The target was the ATP-dependent Clp protease adapter protein ClpS from Cyanophyceae.

Target sequence: MGTSVIDKSSTSTVRKHAPRYKVLLHNDDFNPMEYVVQVLMQTIAGMTQPQAVNIMMETHNSGVGLVITCALEHAEFYAETLCNNGLTSTIEPDE

Starting nanobody, numbered sequentially along the chain: EVQLVESGGGLVQAGGSLRLSCVASGIDVEDAFLAWYRQPPGNERDWVATIWGDTTAYADSVKGRFTVSRDNAKNTLYLQMNSLEPEDTATYYCWDLRERIWGQGTLVTVSS

Predicted complex (target, then binder):
Amino acid sequence: MGTSVIDKSSTSTVRKHAPRYKVLLHNDDFNPMEYVVQVLMQTIAGMTQPQAVNIMMETHNSGVGLVITCALEHAEFYAETLCNNGLTSTIEPDE
Amino acid sequence: EVQLVESGGGLVQAGGSLRLSCVASGIDVEDAFLAWYRQPPGNERDWVATIWGDTTAYADSVKGRFTVSRDNAKNTLYLQMNSLEPEDTATYYCWDLRERIWGQGTLVTVSS
């Protein structure tokens, strides 16, 4: 029957500490600023317009802006969706 | 033709306050996408704050100390700067994000 085979330390330890990933937006001069804000708000759940404007301004001024930090699977989805809408986005591990 | 004219800069002691103005012509500030930037001596221009409709956004270095606002009747954008630090010393510029137009700048010097 279900045995106590425990457990523990070998079963889930490494996966529970999977690294988080930064989703980055890279500057482009092609898209109107209002469009960038719209896409950010549509793509990232819970993102407010002030947050999206902040990210867009950081991206414009610094060349890159941090959109969100999340689990790998969500980061891949977000970056892919941003790119599918014509923006330039990448992910990298959050230290 | 869009023109932006900044004023209100000057010398102020650390911990003090100052309000900058940017008078616009050729656009309505109510509908504009406007920002404040600053250029510290010997450095590149850095973004400070943005206003667009009812939305404002701030760089982390000024959040909580600076407030952007506007007076639509005077077609003027303001930057209220409180708790000034020597690191805030810079020429401050008004910028229209859509028209890509800069003002002439106003110098703020914060002394220790």

All structures and changes in binding described here came from prediction, with no experimental measurement.

The first round, T55L+L97F, ranked far worse than the starting design, which served as the reference. The nanobody's Thr55, in CDR2, had hydrogen-bonded to target Gln49 and rested against Pro50 and Val53, while its Leu97, in CDR3, lay on target Met33 and Met57. The variant had no reliable pose, and either substitution could have been responsible.

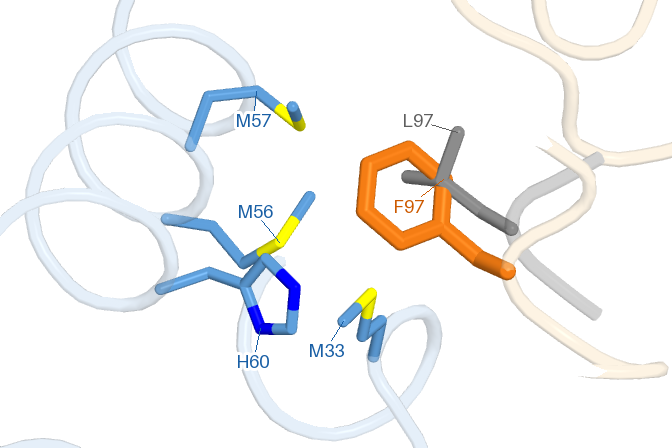
L97F near target Met33, Met56, Met57 and His60, with the old side chain gray, the new one orange and target residues blue. Only one of the repeated predictions is pictured each time, with dashes for its possible hydrogen bonds; some don't hold up in repeat predictions, and the text doesn't count them.

L97K+R98K was predicted to diminish binding sharply. In the reference, CDR3's Arg98 formed a salt bridge with target Glu34. Lysine preserved that charge, but the other lysine brought a charge to a position facing methionines, a plausible cost. No dependable complex emerged to test the idea.

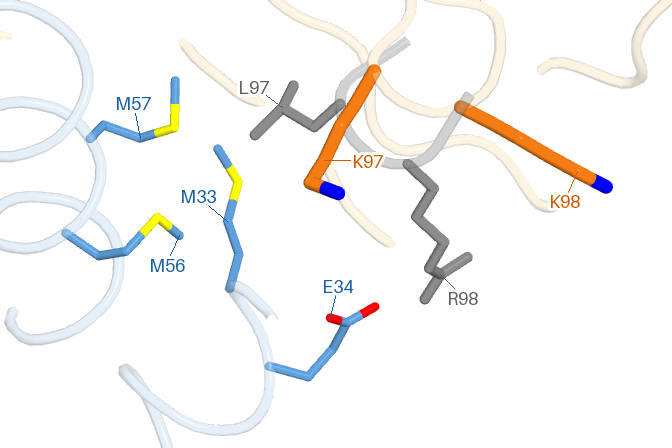
L97K+R98K beside target Met33, Glu34, Met56 and Met57.

The calculation strongly disfavored T56S+A57P, in CDR2, and left the binding mode uncertain. The nanobody's Thr56 had only grazed target Pro50, whereas its Ala57 sat against target Val53 and Asn54. Proline might have distorted the backbone beside the nanobody's Tyr58, whose main chain hydrogen-bonded to Asn54.

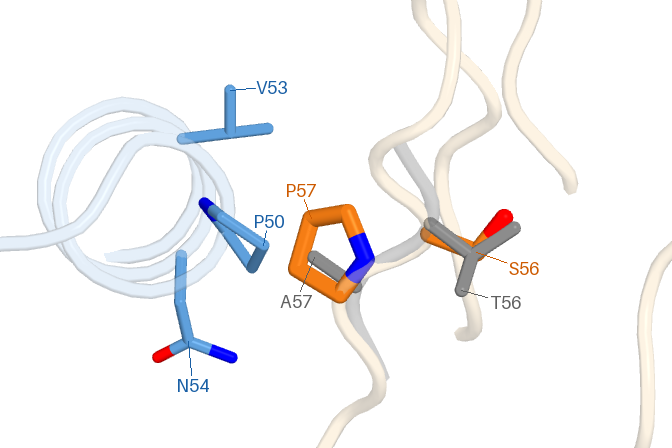
T56S+A57P overlaid on the reference pose, with target Pro50, Val53 and Asn54.

With T56L+R98F, the nanobody was much less likely to bind, by the model, and could not be placed reliably. Phenylalanine could not replace the salt bridge to target Glu34, though the larger leucine at the edge of the interface may also have mattered.

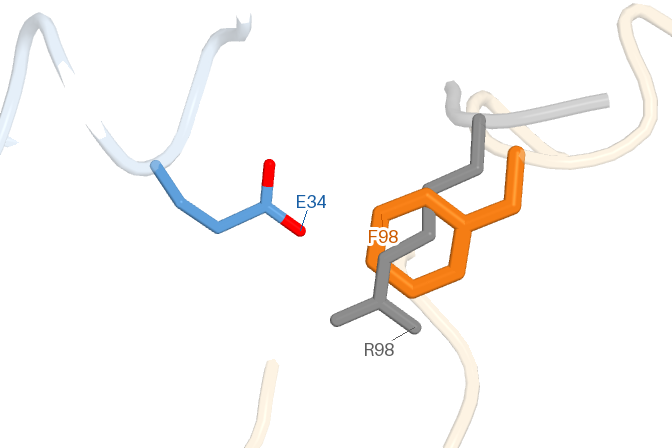
R98F overlaid on the reference pose, with target Glu34.

L97F on its own ranked worse. The ring still lay on target Met33 and Met57. Elsewhere, the nanobody's Trp52 gained contact with target Gln49 and its Arg98 packed against Glu34, while its framework Trp47 lost target Asn54. These shifts offered no clear explanation, but extra aromatic bulk alone evidently did not help.

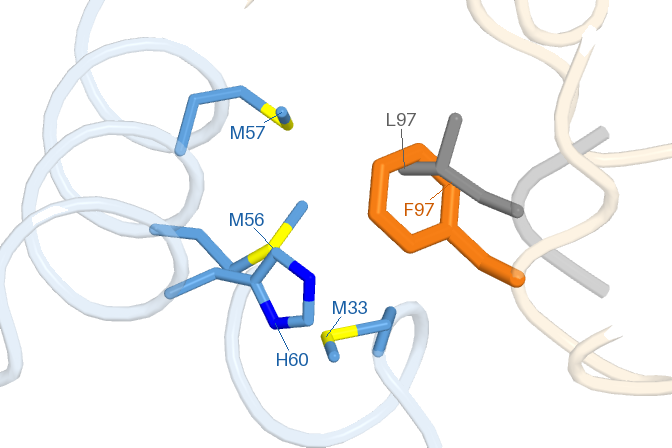
L97F among target Met33, Met56, Met57 and His60.

The single substitution T55I was computed to be unfavorable, and its pose was uncertain. Isoleucine kept threonine's branched shape but lacked the hydroxyl, suggesting that the hydrogen bond to target Gln49, or the small size of threonine, mattered here.

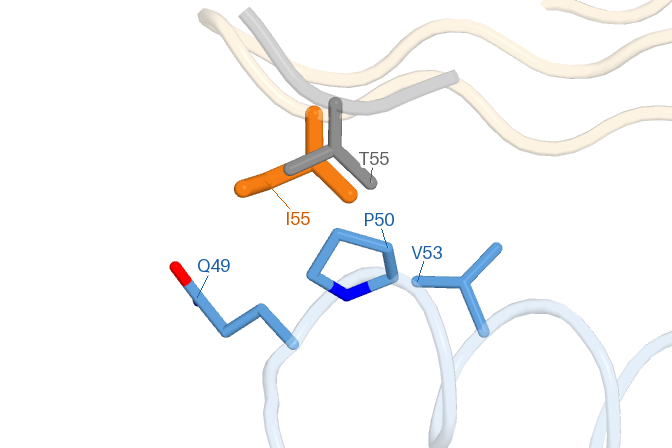
T55I next to target Gln49, Pro50 and Val53.

F33V+T55S ranked far below the reference, with no trustworthy pose. The nanobody's Phe33, in CDR1, had covered target Glu34 and Met56, and valine offered much less surface. Serine retained a hydroxyl at position 55 but dropped a methyl group, so both changes may have thinned the packing.

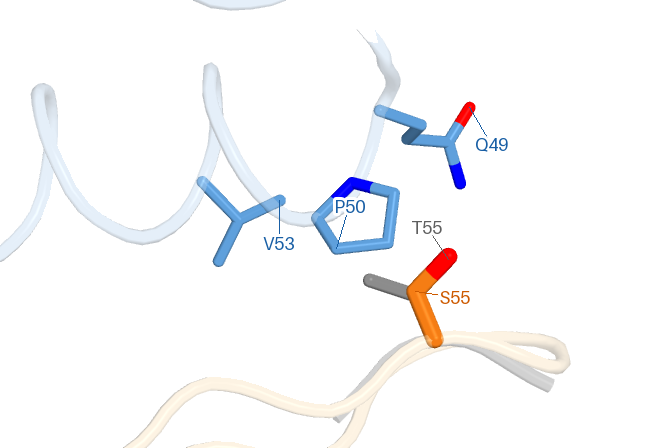
T55S overlaid on the reference pose, with target Gln49, Pro50 and Val53.

A large loss of binding was also predicted for T55S+R100D, again without a settled pose. The nanobody's Arg100, in CDR3, had made no persistent contact with the target. That put suspicion on serine and hinted that a hydroxyl alone was insufficient at position 55, although the charge reversal could not be excluded.

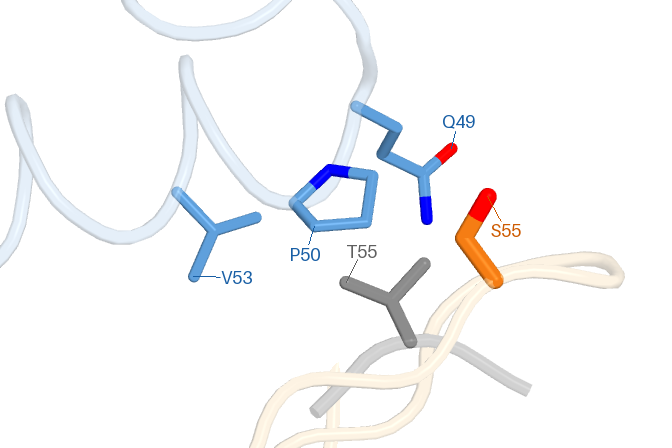
T55S facing target Gln49, Pro50 and Val53.

F33W+R100D was predicted to boost binding and became the reference. Trp33 kept phenylalanine's contacts with target Glu34 and Met56 and also reached Met33 and Val53, while Asp100 stayed clear of the target. The nanobody's framework gained hydrogen bonds from Tyr37 to target His60, and from Asp46 and the Trp47 backbone to target Asn61, though its Thr50 and Ala57 lost target Val53. The broader indole ring seemed the likelier source of the gain, but this round did not separate the substitutions.

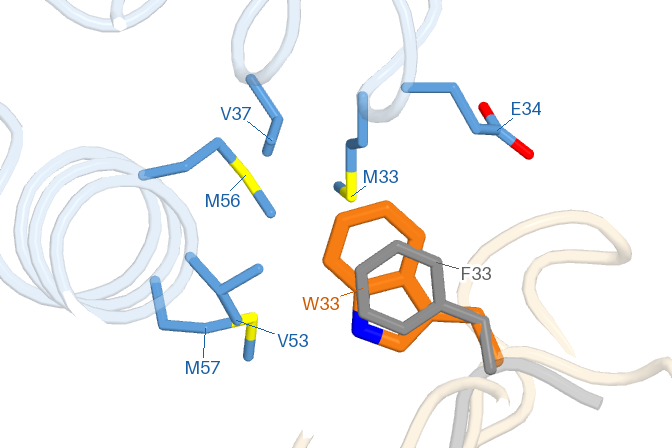
F33W among target Met33, Glu34, Val37, Val53, Met56 and Met57.

The calculation disfavored T50A, in CDR2. Alanine still touched target Met57, as threonine had in the new reference. The nanobody's Trp33 even gained target Val37, and its Trp47 a hydrogen bond to target Glu58. The contacts therefore did not account for the loss, though threonine may simply have filled the space better.

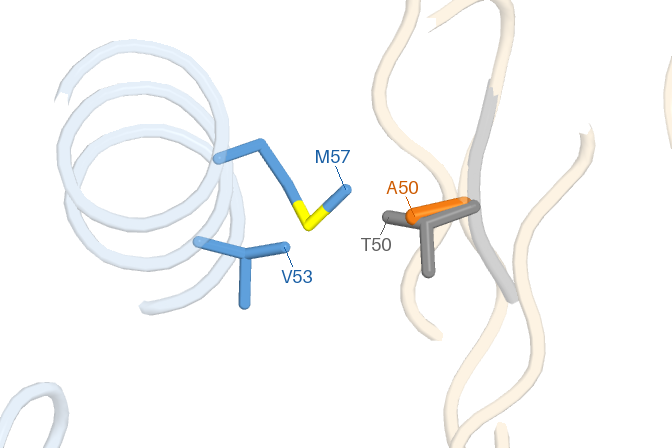
T50A beside target Val53 and Met57.

T55R+W95F was computed to be highly unfavorable and gave no credible complex. A long, charged arginine replaced the compact threonine at target Gln49, while phenylalanine shrank the CDR3 residue Trp95, which had lain against target Met33 and His60. Either could have upset the fit.

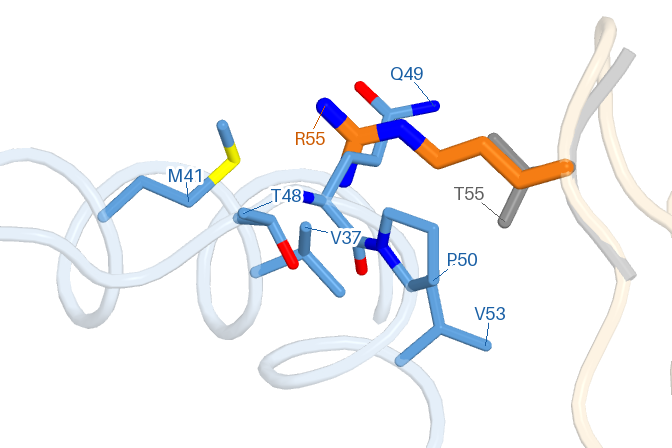
T55R overlaid on the reference pose, with target Val37, Met41, Thr48, Gln49, Pro50 and Val53.

G53L+L97Y ranked better and was carried forward as the reference. In CDR2, Leu53 made no lasting target contact, just like the glycine before it. Tyr97 gave up leucine's contact with target Met57 but stayed on Met33 and hydrogen-bonded to its backbone. The nanobody's Trp33 added target Val37 and Met57, its Tyr37 traded target Met57 and His60 for a hydrogen bond to Asn61, and its Asp46 lost the bond to Asn61. Since phenylalanine had ranked worse at position 97, the tyrosine hydroxyl was an attractive explanation, but an indirect effect of Leu53 remained possible.

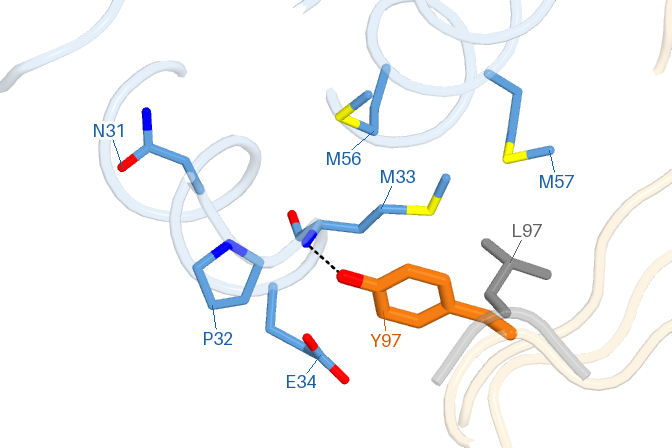
L97Y near target Asn31, Pro32, Met33, Glu34, Met56 and Met57.

By the model, T50K made the nanobody far less likely to bind, and no pose was convincing. Threonine had been tucked against target Met57, where a long side chain with a charged tip was probably hard to accommodate.

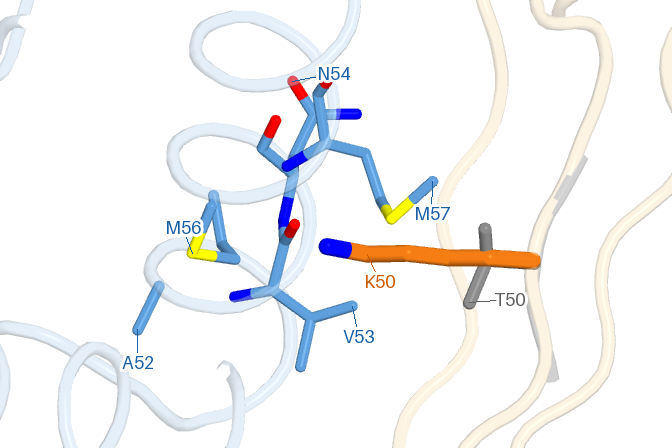
T50K overlaid on the reference pose, with target Ala52, Val53, Asn54, Met56 and Met57.

The reversion W33F ranked far worse. Phenylalanine held on to target Met33, Met56 and Met57 but no longer reached Glu34, Val37 or Val53. The nanobody's Thr50 also lost target Met57 and its Trp52 lost Val53, although its Tyr37 regained Met57. This isolated the value of tryptophan, apparently because its larger ring spanned more of the hydrophobic helical surface.

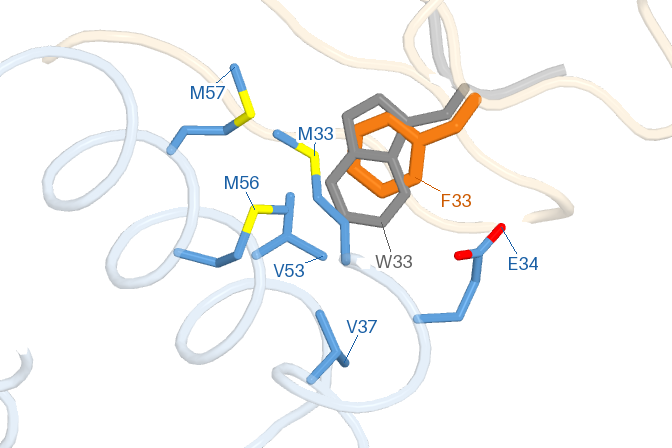
W33F among target Met33, Glu34, Val37, Val53, Met56 and Met57.

R98H was favored by the calculation and became the reference. The salt bridge to target Glu34 gave way to a hydrogen bond from histidine, and the nanobody's Trp52 picked up target Gln49. A salt bridge was thus not required, and the shorter, less flexible side chain may have met the carboxylate at a lower entropic cost.

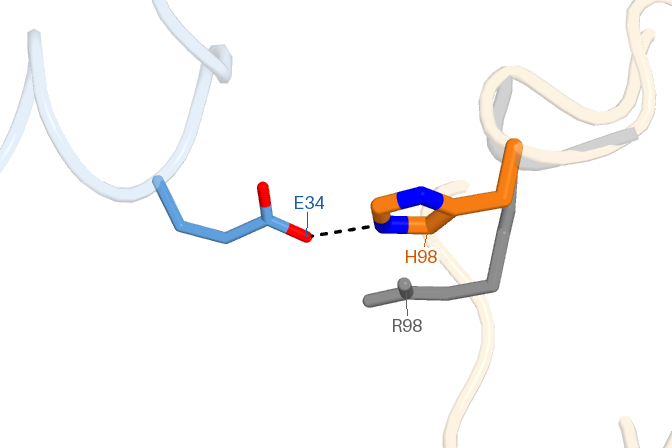
R98H opposite target Glu34.

For W52E+T55M, the predicted binding fell steeply and the pose became unreliable. The nanobody's Trp52, in CDR2, had covered target Glu34, Gln49 and Val53. Glutamate removed that ring and risked repulsion from Glu34, while methionine removed the hydroxyl at position 55. Their separate costs were unknown.

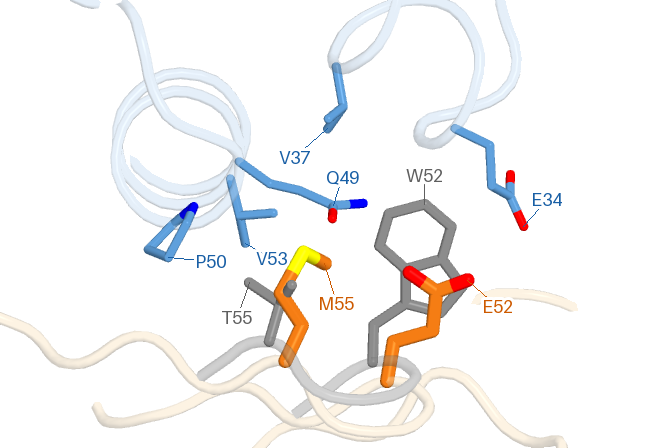
W52E+T55M near target Glu34, Val37, Gln49, Pro50 and Val53.

W33Y was strongly disfavored by the calculation, which found no dependable placement. Like phenylalanine, tyrosine probably could not match tryptophan's coverage of the target's methionines and valines, and it also brought a hydroxyl to a largely nonpolar patch.

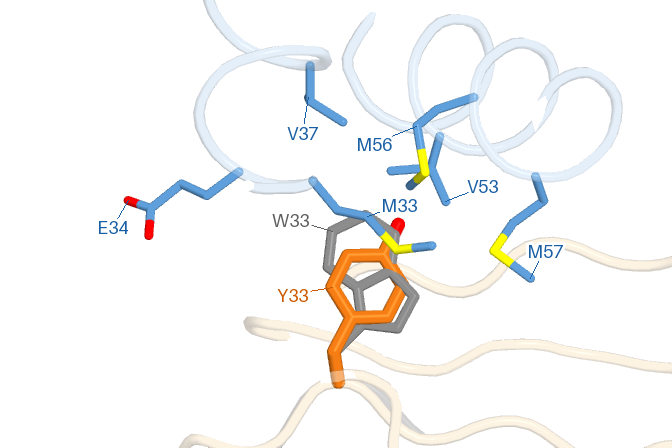
W33Y among target Met33, Glu34, Val37, Val53, Met56 and Met57.

T50R+Y97V ranked far worse, with its binding mode unresolved. Arginine put length and charge where threonine had sat against target Val53 and Met57, recalling the lysine result. Valine, meanwhile, could not reproduce tyrosine's reach to the backbone of target Met33. Both may have contributed.

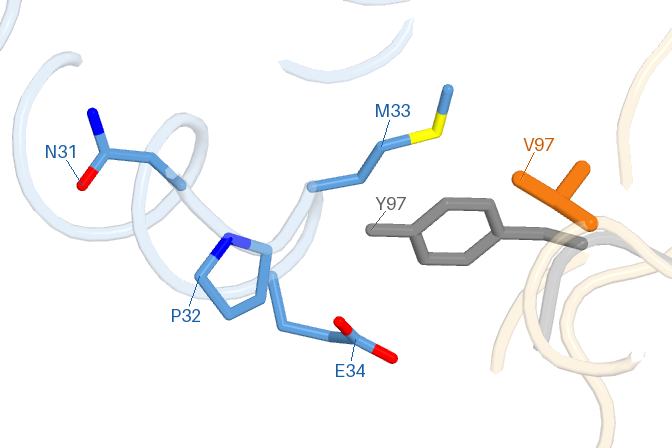
Y97V overlaid on the reference pose, with target Asn31, Pro32, Met33 and Glu34.

The best design carried F33W+G53L+L97Y+R98H+R100D. It ranked far better than the start, and its interface was predicted with confidence.

Final sequence: EVQLVESGGGLVQAGGSLRLSCVASGIDVEDAWLAWYRQPPGNERDWVATIWLDTTAYADSVKGRFTVSRDNAKNTLYLQMNSLEPEDTATYYCWDYHEDIWGQGTLVTVSS

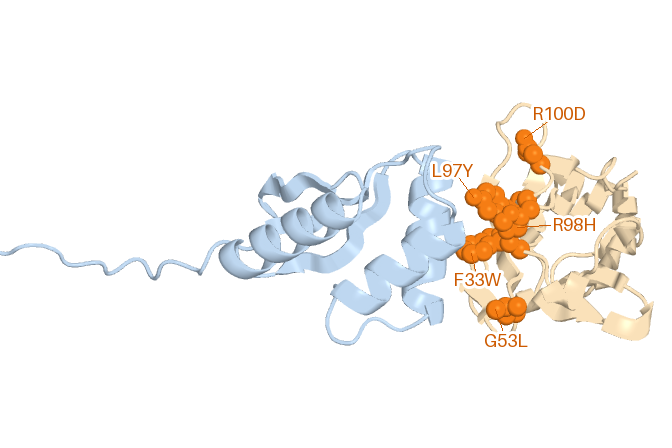
The whole final complex, with the target pale blue, the nanobody pale orange and side chains that differ from the start as orange spheres.

Overall, the predictions favored broad aromatic packing on the target's helical patch of Met33, Val37, Val53, Met56 and Met57, with hydrogen bonds around it. The clearest preference was for tryptophan at nanobody position 33. Threonine was preferred at position 50, against target Val53 and Met57, and at position 55, where it both packed and bonded to target Gln49. In CDR3, histidine at 98 was favored over arginine as the partner for target Glu34, and the best design had tyrosine at 97, bonded to the target's Met33 backbone. That tyrosine was never separated from Leu53, and neither Leu53 nor Asp100 had a demonstrated role. The nanobody's Trp52, Ala57 and Tyr58, with framework Tyr37 and Trp47, completed the interface, though none was tested alone.

The predictions argued against smaller rings at nanobody position 33, alanine or long charged side chains at 50, and phenylalanine at 97. Every variant that replaced Thr55 also ranked worse, although only isoleucine was tried there by itself.